# Fitting a nanobody to an acidic face of a cupin

How does a protein grip a surface where carboxylates lie beside exposed hydrocarbon? Covering the greasy side chains is favorable, but stripping water from a neighboring acid is costly unless it receives a polar partner. That is the problem facing our nanobody on its target, a bacterial (S)-ureidoglycine aminohydrolase cupin domain-containing protein.

The target sequence: MATPTSSAHDTANIDLGAKAEKPNATIPGTADAAVTVWEDDRIDTGLWECTPGAFAATRVGYTEICTILSGTVTLEVEGAEPELFGPGDVMVTPSGWEGTWIVHEPLRKHYTIIKD

The starting nanobody: QWQLVESGGGLVQAGGSLRLSCTASGFDFSASVMGWYRQTAGNEREWVALILTDGGTLYADSVKGRFTISRDNAKNTVYLQMNSLKPEDTAVYYCTAISRGGSRSRPELYWGQGTPVTVSS

Co-folded model of the target and the binder:
């Protein structure tokens, strides 16, 4: 029995569906949408997009690796200077990470969640 | 060579108002997200307000309803109107730009030199 490939092509242009307001938004109206490419009990990988806005995020029980596909975002972490990310950048928010995402332009990323 | 030049800082009584200005040069202002950060003594710089290229505005919770960011693309200038000032607003205020640079350039976060604001009790 063959194990099929899970894939997404033309990731900048895939319709991720209607956005919904994030419950962790720190600016009202911050909304996101996502499409899963593959998920199992070890990993979850897919595409995600978000409106300009801001939200708080924590990583409890997992690490997230992201590649930014479009848009710009600043991460604020207590004890560190703000850090800007844009297209082509990779970020890793390891298990235990806490911070605020400040989305400047409509943001799209490929994410991979690795469960602890 | 890009520049961001802030002005309008100073000493003000609690409950008072100040208007900060920041004039930009050396990059495409109208294509840039402009904003303000601030730094209180002993802390990291923190976000205050952003104004997007389409005119949309974003504010930190601590200033919402009291501060207003605006821009004048004809003058390459961004403003921060600060009303109902509190001693907690005492900080150095930094103008910021997220500029696309030239074609194929990565976006960069540009920082002004900062303008001090002191709000006395």
């Amino acid at each position: 029995m063959a194990t099929p490939t899970s894939s997404a092509h033309d990731t900048a242009n895939i319709d991720l569906g209607a956005k919904a307001e994030k419950p962790n938004a720190t600016i009202p109206g911050t909304a996101d949408a996502a499409v899963t490419v593959w998920e199992d009990d070890r990993i979850d990988t897919g595409l995600w997009e978000c409106t300009p806005g801001a939200f708080a995020a924590t990583r409890v029980g997992y690490t997230e690796i992201c590649t930014i596909l479009s848009g710009t975002v600043t991460l604020e972490v207590e004890g560190a200077e703000p850090e800007l990310f844009g297209p082509g950048d990779v970020m890793v928010t390891p298990s235990g990470w806490e911070g605020t995402w400040i989305v400047h332009e409509p943001l799209r990323k490929h994410y991979t969640i690795i469960k602890d | 060579q890009w520049q961001l030049v802030e002005s309008g800082g100073g000493l003000v009584q609690a409950g008072g108002s100040l208007r900060l200005s920041c004039t930009a040069s050396g990059f495409d202002f109208s294509a840039s997200v402009m904003g303000w950060y601030r730094q209180t003594a002993g802390n990291e710089r923190e976000w205050v307000a952003l104004i997007l290229t389409d005119g949309g505005t974003l504010y930190a919770d601590s200033v919402k309803g009291r501060f207003t960011i605006s821009r004048d693309n004809a003058k390459n200038t961004v403003y921060l109107q600060m009303n109902s000032l509190k001693p907690e607003d005492t900080a150095v205020y930094y103008c910021t730009a997220i500029s696309r640079g030239g074609s194929r350039s990565r976006p960069e976060l540009y920082w002004g030199q900062g303008t001090p604001v002191t709000v006395s009790s």

Every structure and every change in binding here is a computed prediction, with nothing measured. Residues are numbered sequentially along each chain, without an antibody scheme. Each variant is built on the best design so far, the incumbent, and its swaps are carried forward only if it takes the incumbent's place.

## 1. L58T/L109H

We begin with the binder's Leu58, in CDR2, which rests on target Ile27 and Gly53, and its Leu109, in CDR3, which lies against target Leu84. Making both more polar is predicted to weaken binding. The variant has no reliable modelled pose. Lost hydrophobic contact is a plausible cause, though we cannot apportion it between the swaps.

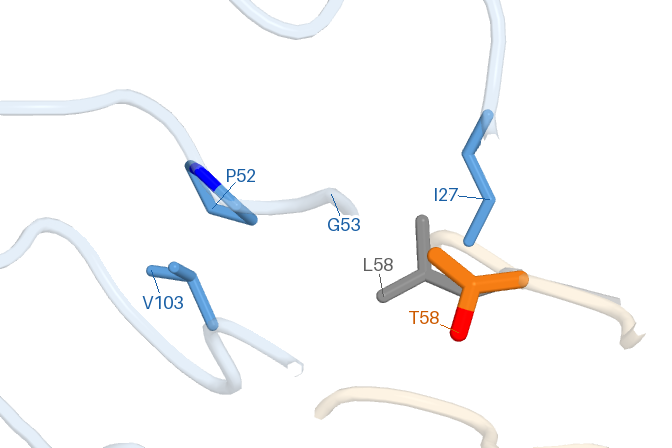
L58T beside target Ile27, Pro52, Gly53 and Val103, with the old side chain gray, the new one orange and the target's residues blue. Dashes in these pictures mark polar contacts in a single prediction; a bond that most other predictions lack is treated as absent in the text.

## 2. R106L/L109Y

In CDR3, leucine replaces Arg106, which forms a salt bridge with target Asp89, and tyrosine replaces the leucine on target Leu84. This is a poorer predicted binder, and its placement is uncertain. Leucine cannot pair with a carboxylate, but the bulkier tyrosine may also contribute.

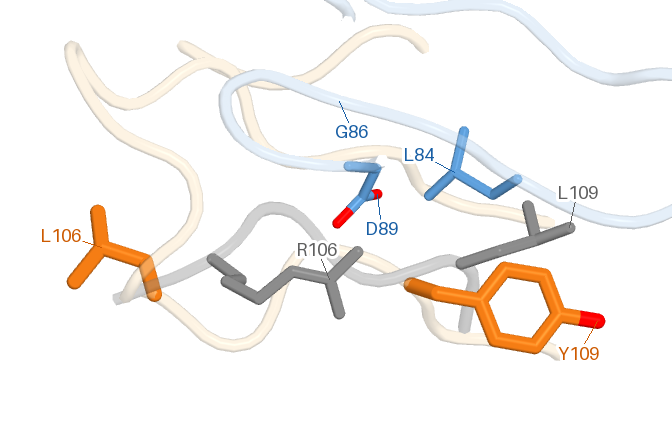
R106L/L109Y laid onto the earlier design's pose, with target Leu84, Gly86 and Asp89.

## 3. L109R

Now binder Leu109, the neighbor of target Leu84, changes alone to arginine. The swap is predicted to strengthen binding, and the variant becomes the incumbent.

Arg109 hydrogen-bonds to target Thr74. In the binder's framework, Tyr37 gains a hydrogen bond to target Glu76 and Trp111 settles onto target Pro82. In exchange, the backbone of binder Trp47 lets go of Glu76, and binder Leu50 eases off target His104. Arginine's long chain and polar tip probably reach a partner unavailable to leucine, with the surrounding adjustments perhaps adding to the benefit.

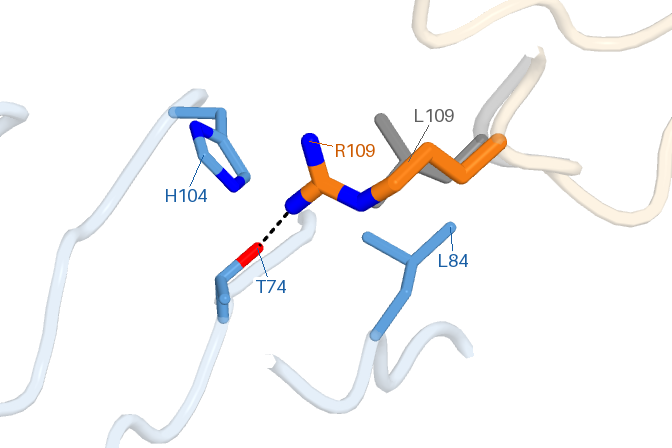
L109R with target Thr74, Leu84 and His104.

## 4. E108K

Next door in CDR3, Glu108 only grazes target Leu84, and lysine reverses its charge. Predicted binding weakens. Lys108 makes the same glancing contact, so the contacts offer no explanation. Notice that adding positive charge does not automatically help against an acidic target.

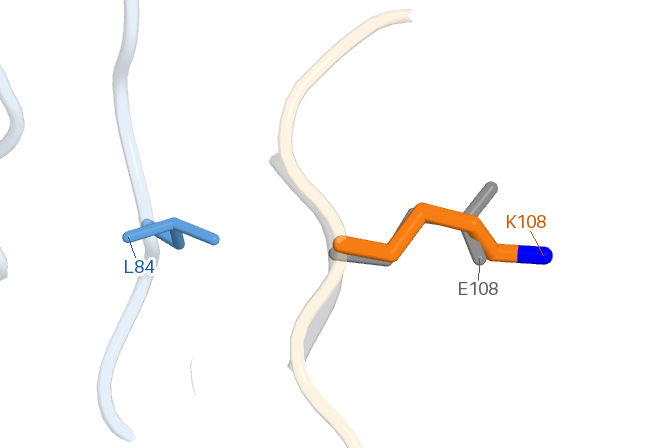
E108K near target Leu84.

## 5. L58V/E108V

Valine replaces both binder Leu58, on target Ile27 and Gly53, and binder Glu108, at the edge of target Leu84. The result is a far poorer predicted binder, with no dependable pose. Valine is shorter than leucine and may fall short of Ile27, although the second swap clouds that reading.

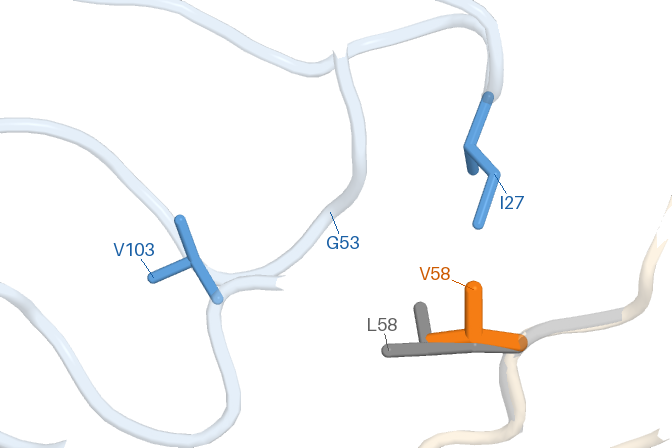
L58V laid onto the earlier design's pose, with target Ile27, Gly53 and Val103.

## 6. V33Y/P107Y

Val33 in CDR1 brushes target His104, while Pro107 in CDR3 sits against target Thr72 and Pro87. Turning both into tyrosine is predicted to weaken binding greatly. We have no trustworthy picture of the new contacts. The large rings may crowd the interface, or CDR3 may miss proline's backbone constraint.

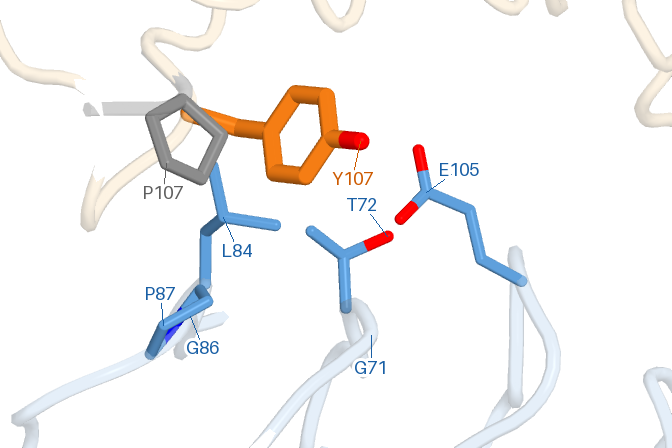
P107Y laid onto the earlier design's pose, with target residues including Thr72, Leu84 and Pro87.

## 7. L58T

Threonine returns at binder position 58, this time alone, replacing the leucine that covers target Ile27 and Gly53. Predicted binding weakens sharply, and the pose is unresolved. Here we can assign the loss to one swap. A short, polar side chain that branches near the backbone probably covers this nonpolar patch badly.

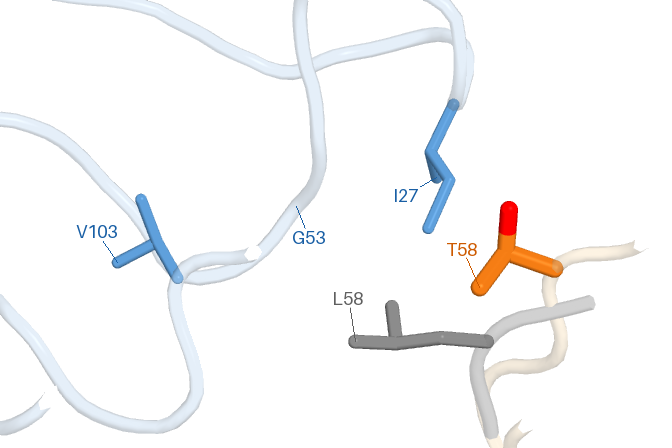
L58T with target Ile27, Gly53 and Val103.

## 8. G102F/R109L

Gly102 in CDR3, which has no lasting target contact, becomes phenylalanine, while Arg109, bonded to target Thr74, reverts to leucine. Together they make a poorer predicted binder.

Phe102 finds no steady partner, and Leu109 returns to target Leu84. The neighboring changes of variant 3 reverse, and the backbone of binder Arg45 loses its hydrogen bond to target Glu81. This fits a useful role for Arg109, without excluding a cost from phenylalanine.

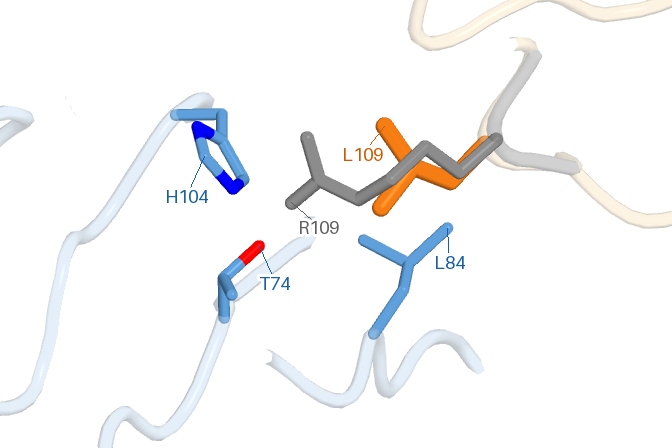
R109L with target Thr74, Leu84 and His104.

## 9. R106Y/E108D

Binder Arg106, the partner of target Asp89, becomes tyrosine, and Glu108, lightly touching target Leu84, shortens to aspartate. The pair is predicted to weaken binding severely. No convincing pose emerges. Since aspartate preserves the charge at 108, the missing salt bridge is the likelier suspect.

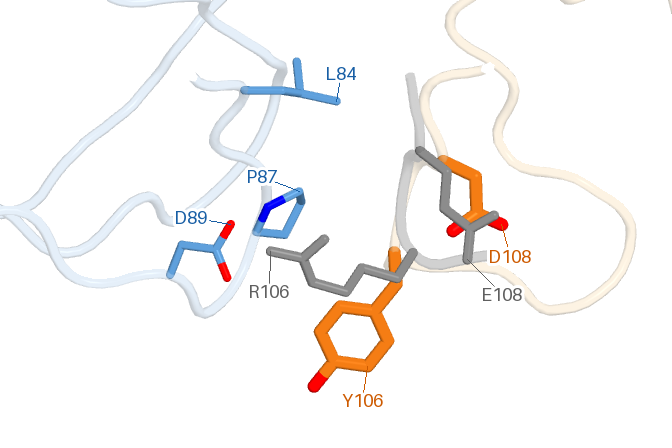
R106Y/E108D with target Leu84, Pro87 and Asp89.

## 10. G55S/P107A

Serine replaces CDR2's Gly55, which makes no consistent target contact, and alanine replaces binder Pro107 beside target Thr72 and Pro87. We get a poorer predicted binder of uncertain orientation. Glycine permits unusual backbone angles and proline restricts them, so either swap might disturb a loop's shape.

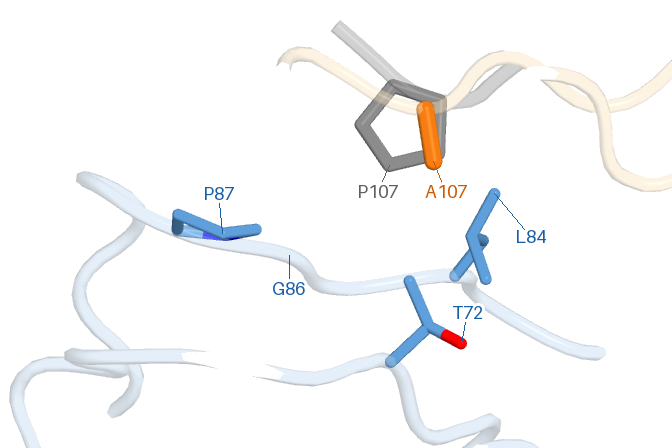
P107A with target Thr72, Leu84, Gly86 and Pro87.

## 11. R100Y/R106G

These CDR3 arginines both form salt bridges, Arg100 with target Glu105 and Arg106 with target Asp89. With tyrosine and glycine in their places, predicted binding is much weaker. The complex cannot be modelled with confidence, but neither replacement is charged, which suggests that the acids are left without counterions from the binder.

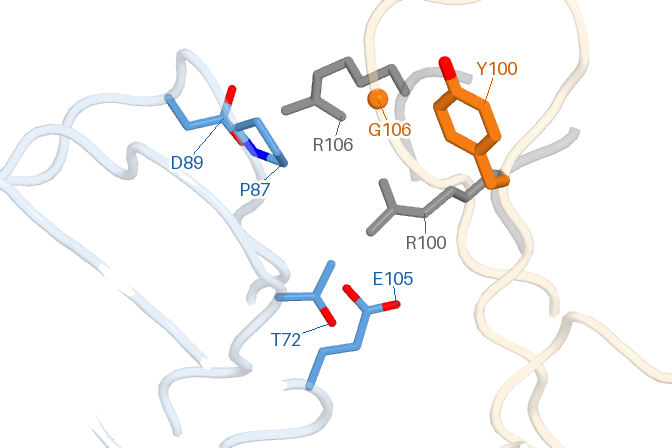
R100Y/R106G laid onto the earlier design's pose, with target Thr72, Pro87, Asp89 and Glu105.

## 12. V33I/R109L

Binder Val33, just reaching target His104, grows to isoleucine, and Arg109, the partner of target Thr74, again becomes leucine. This variant is a much poorer predicted binder and lacks a settled pose. Leucine cannot supply the hydrogen bond. The drop exceeds that of variant 8, hinting that extra bulk at 33 is also unwelcome.

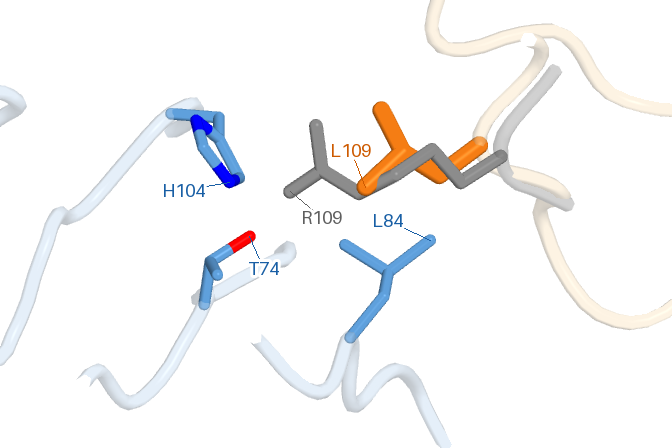
R109L beside target Thr74, Leu84 and His104.

## 13. L50G

Leu50 in CDR2 now only skims target Ile102 and His104, and glycine removes its side chain altogether. That alone is predicted to weaken binding greatly, leaving no clear pose. Such light contacts hardly explain the loss. Perhaps the leucine supports the binder's own surface, or glycine makes its backbone too flexible.

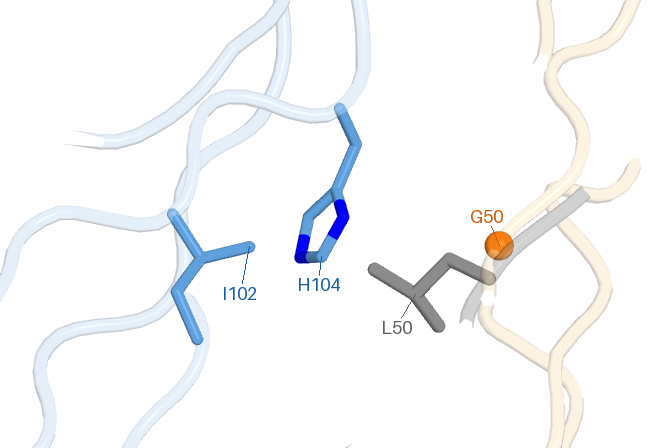
L50G with target Ile102 and His104.

## 14. T57E/R104G

Thr57 in CDR2 becomes glutamate and Arg104 in CDR3 becomes glycine; neither old residue holds a regular contact with the target. This is a better predicted binder, and both swaps pass into the new incumbent. The replacements make no regular contact either, so the reason is unclear. Altered loop preferences are possible, but neither swap can claim the credit alone.

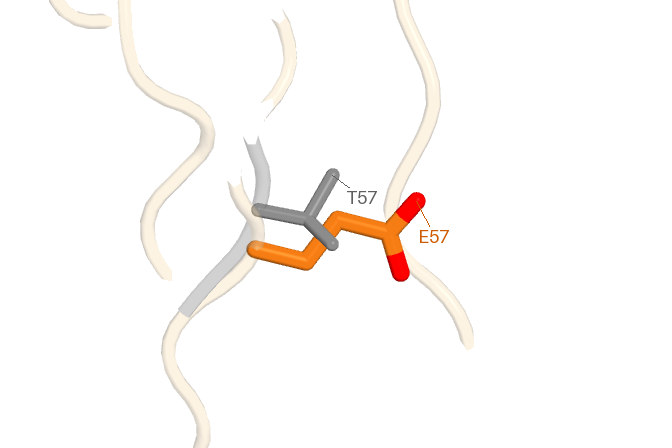
T57E, with no target residue close enough to be drawn.

## 15. L52Q/R106K

Glutamine replaces CDR2's Leu52, which lies on target Pro52 and His104. Lysine replaces binder Arg106, which pairs with target Asp89 and here also hydrogen-bonds to the backbone of target Pro87. Binding is predicted to be far weaker, and the new contacts cannot be read reliably. Glutamine may suit the target's rings poorly, while lysine keeps the charge but lacks arginine's broad hydrogen-bonding head.

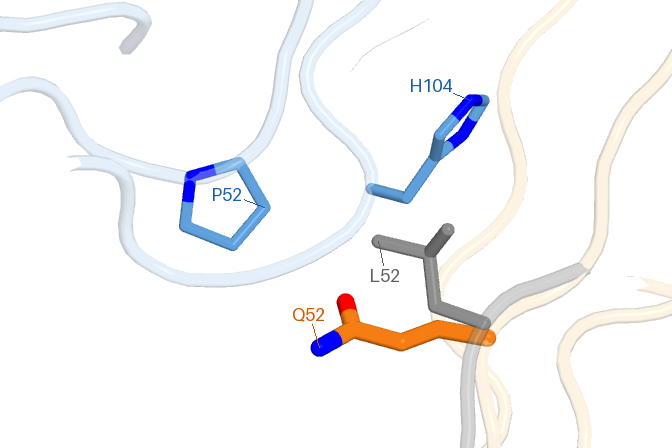
L52Q laid onto the earlier design's pose, with target Pro52 and His104.

## 16. L58G

Binder Leu58, still on target Ile27 and Gly53, is cut back to glycine. The swap gives a far poorer predicted binder.

Gly58 scarcely reaches Ile27, and the effects spread. Binder Leu52 comes off target His104, Pro107 comes off target Pro87, and Lys64 loses its hydrogen bond to the backbone of target Thr26. New packing of binder Val33 on His104 and Leu50 on Ile27 apparently fails to compensate. Position 58 seems to help seat the wider interface.

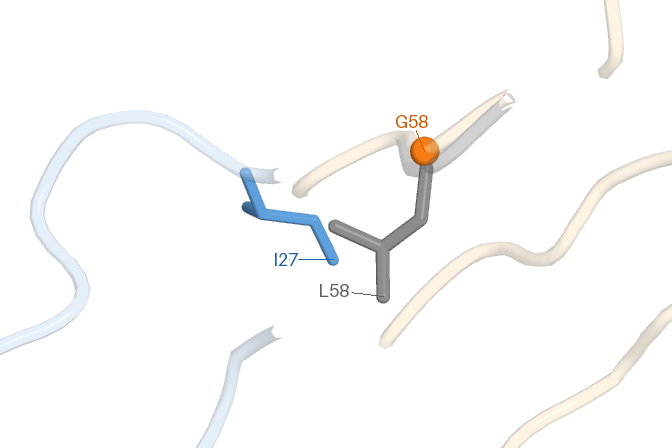
L58G near target Ile27, with the old binder laid onto the new pose.

## 17. G56M/L58M

Methionine enters CDR2 at Gly56, which has no stable target contact, and at Leu58, over target Ile27 and Gly53. These swaps are predicted to strengthen binding, and this variant takes over as incumbent.

Met58 keeps leucine's partners, while Met56 adds packing against target Pro52. Long, flexible, nonpolar chains plausibly cover this patch more fully, which fits the setbacks with shorter residues at 58. We cannot separate the contributions of the two methionines.

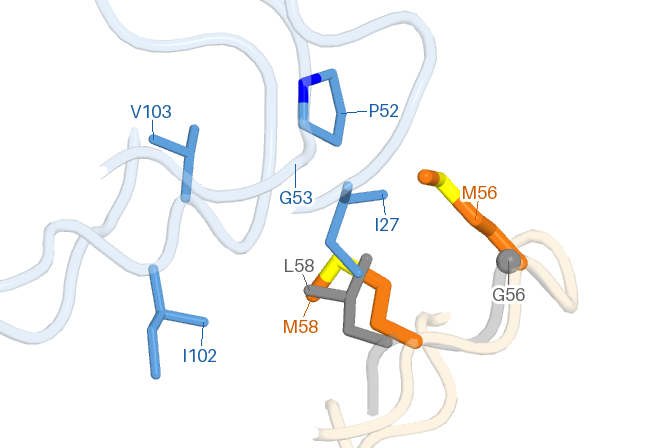
G56M/L58M with target Ile27, Pro52, Gly53, Ile102 and Val103.

## 18. Y59M/I98L

Tyr59 in CDR2, in marginal contact with target Ile27, becomes methionine. Ile98 in CDR3, against target Leu84 and His104, becomes leucine. Predicted binding weakens, so the incumbent stays. Both replacements keep the same partners, leaving the loss unexplained, though side-chain shape may matter.

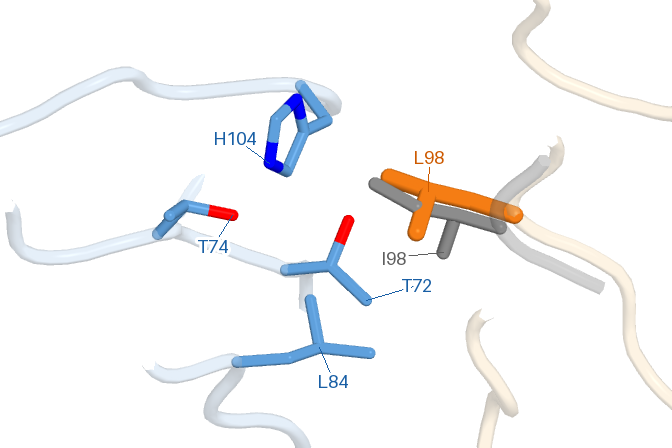
I98L with target Thr72, Thr74, Leu84 and His104.

## What this target asks of a binder

The best design is variant 17, carrying G56M/T57E/L58M/R104G/L109R. It is a far better predicted binder than the starting nanobody, and its interface is modelled with moderate confidence.

Its sequence: QWQLVESGGGLVQAGGSLRLSCTASGFDFSASVMGWYRQTAGNEREWVALILTDGMEMYADSVKGRFTISRDNAKNTVYLQMNSLKPEDTAVYYCTAISRGGSGSRPERYWGQGTPVTVSS

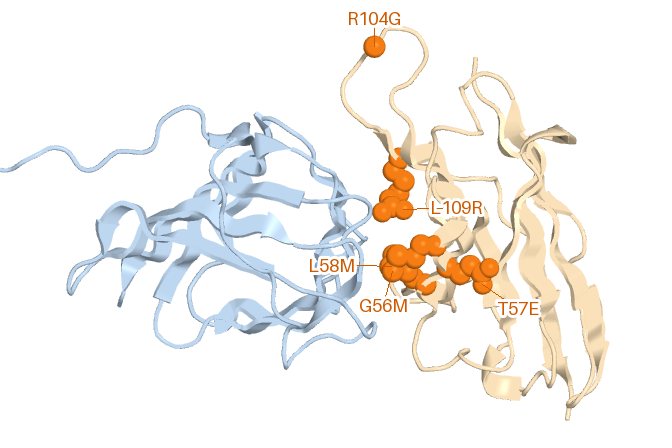
The whole final complex, with the target pale blue, the binder pale orange and the side chains that differ from the start as orange spheres.

The predictions favor nonpolar reach in CDR2: Met58 over target Ile27 and Gly53, Met56 on target Pro52, and Leu52 against Pro52 and His104. In CDR3 they favor arginines with specific partners: Arg100 with target Glu105, Arg106 with Asp89, and Arg109 with Thr74. Alongside them, binder Ile98 covers target Leu84 and His104, and Pro107 meets target Pro87.

The binder's framework, never varied here, completes the modelled interface. Trp47 lies on target Ile27 and Ile102, and Trp111 on Pro82. Tyr37 and Arg45 engage target Glu76 and Glu81, while binder Glu44 and Lys64 bond to the target's backbone.

Single swaps argue most clearly for keeping Arg109 and against threonine or glycine at 58, glycine at 50 and lysine at 108. Paired swaps caution, less directly, against enlarging Val33, making Leu52 polar, or replacing Arg100, Arg106 or Pro107. Overall, the predictions favor covering the target's hydrocarbon with side chains long enough to reach it, and placing positive charge where a particular polar group can receive it.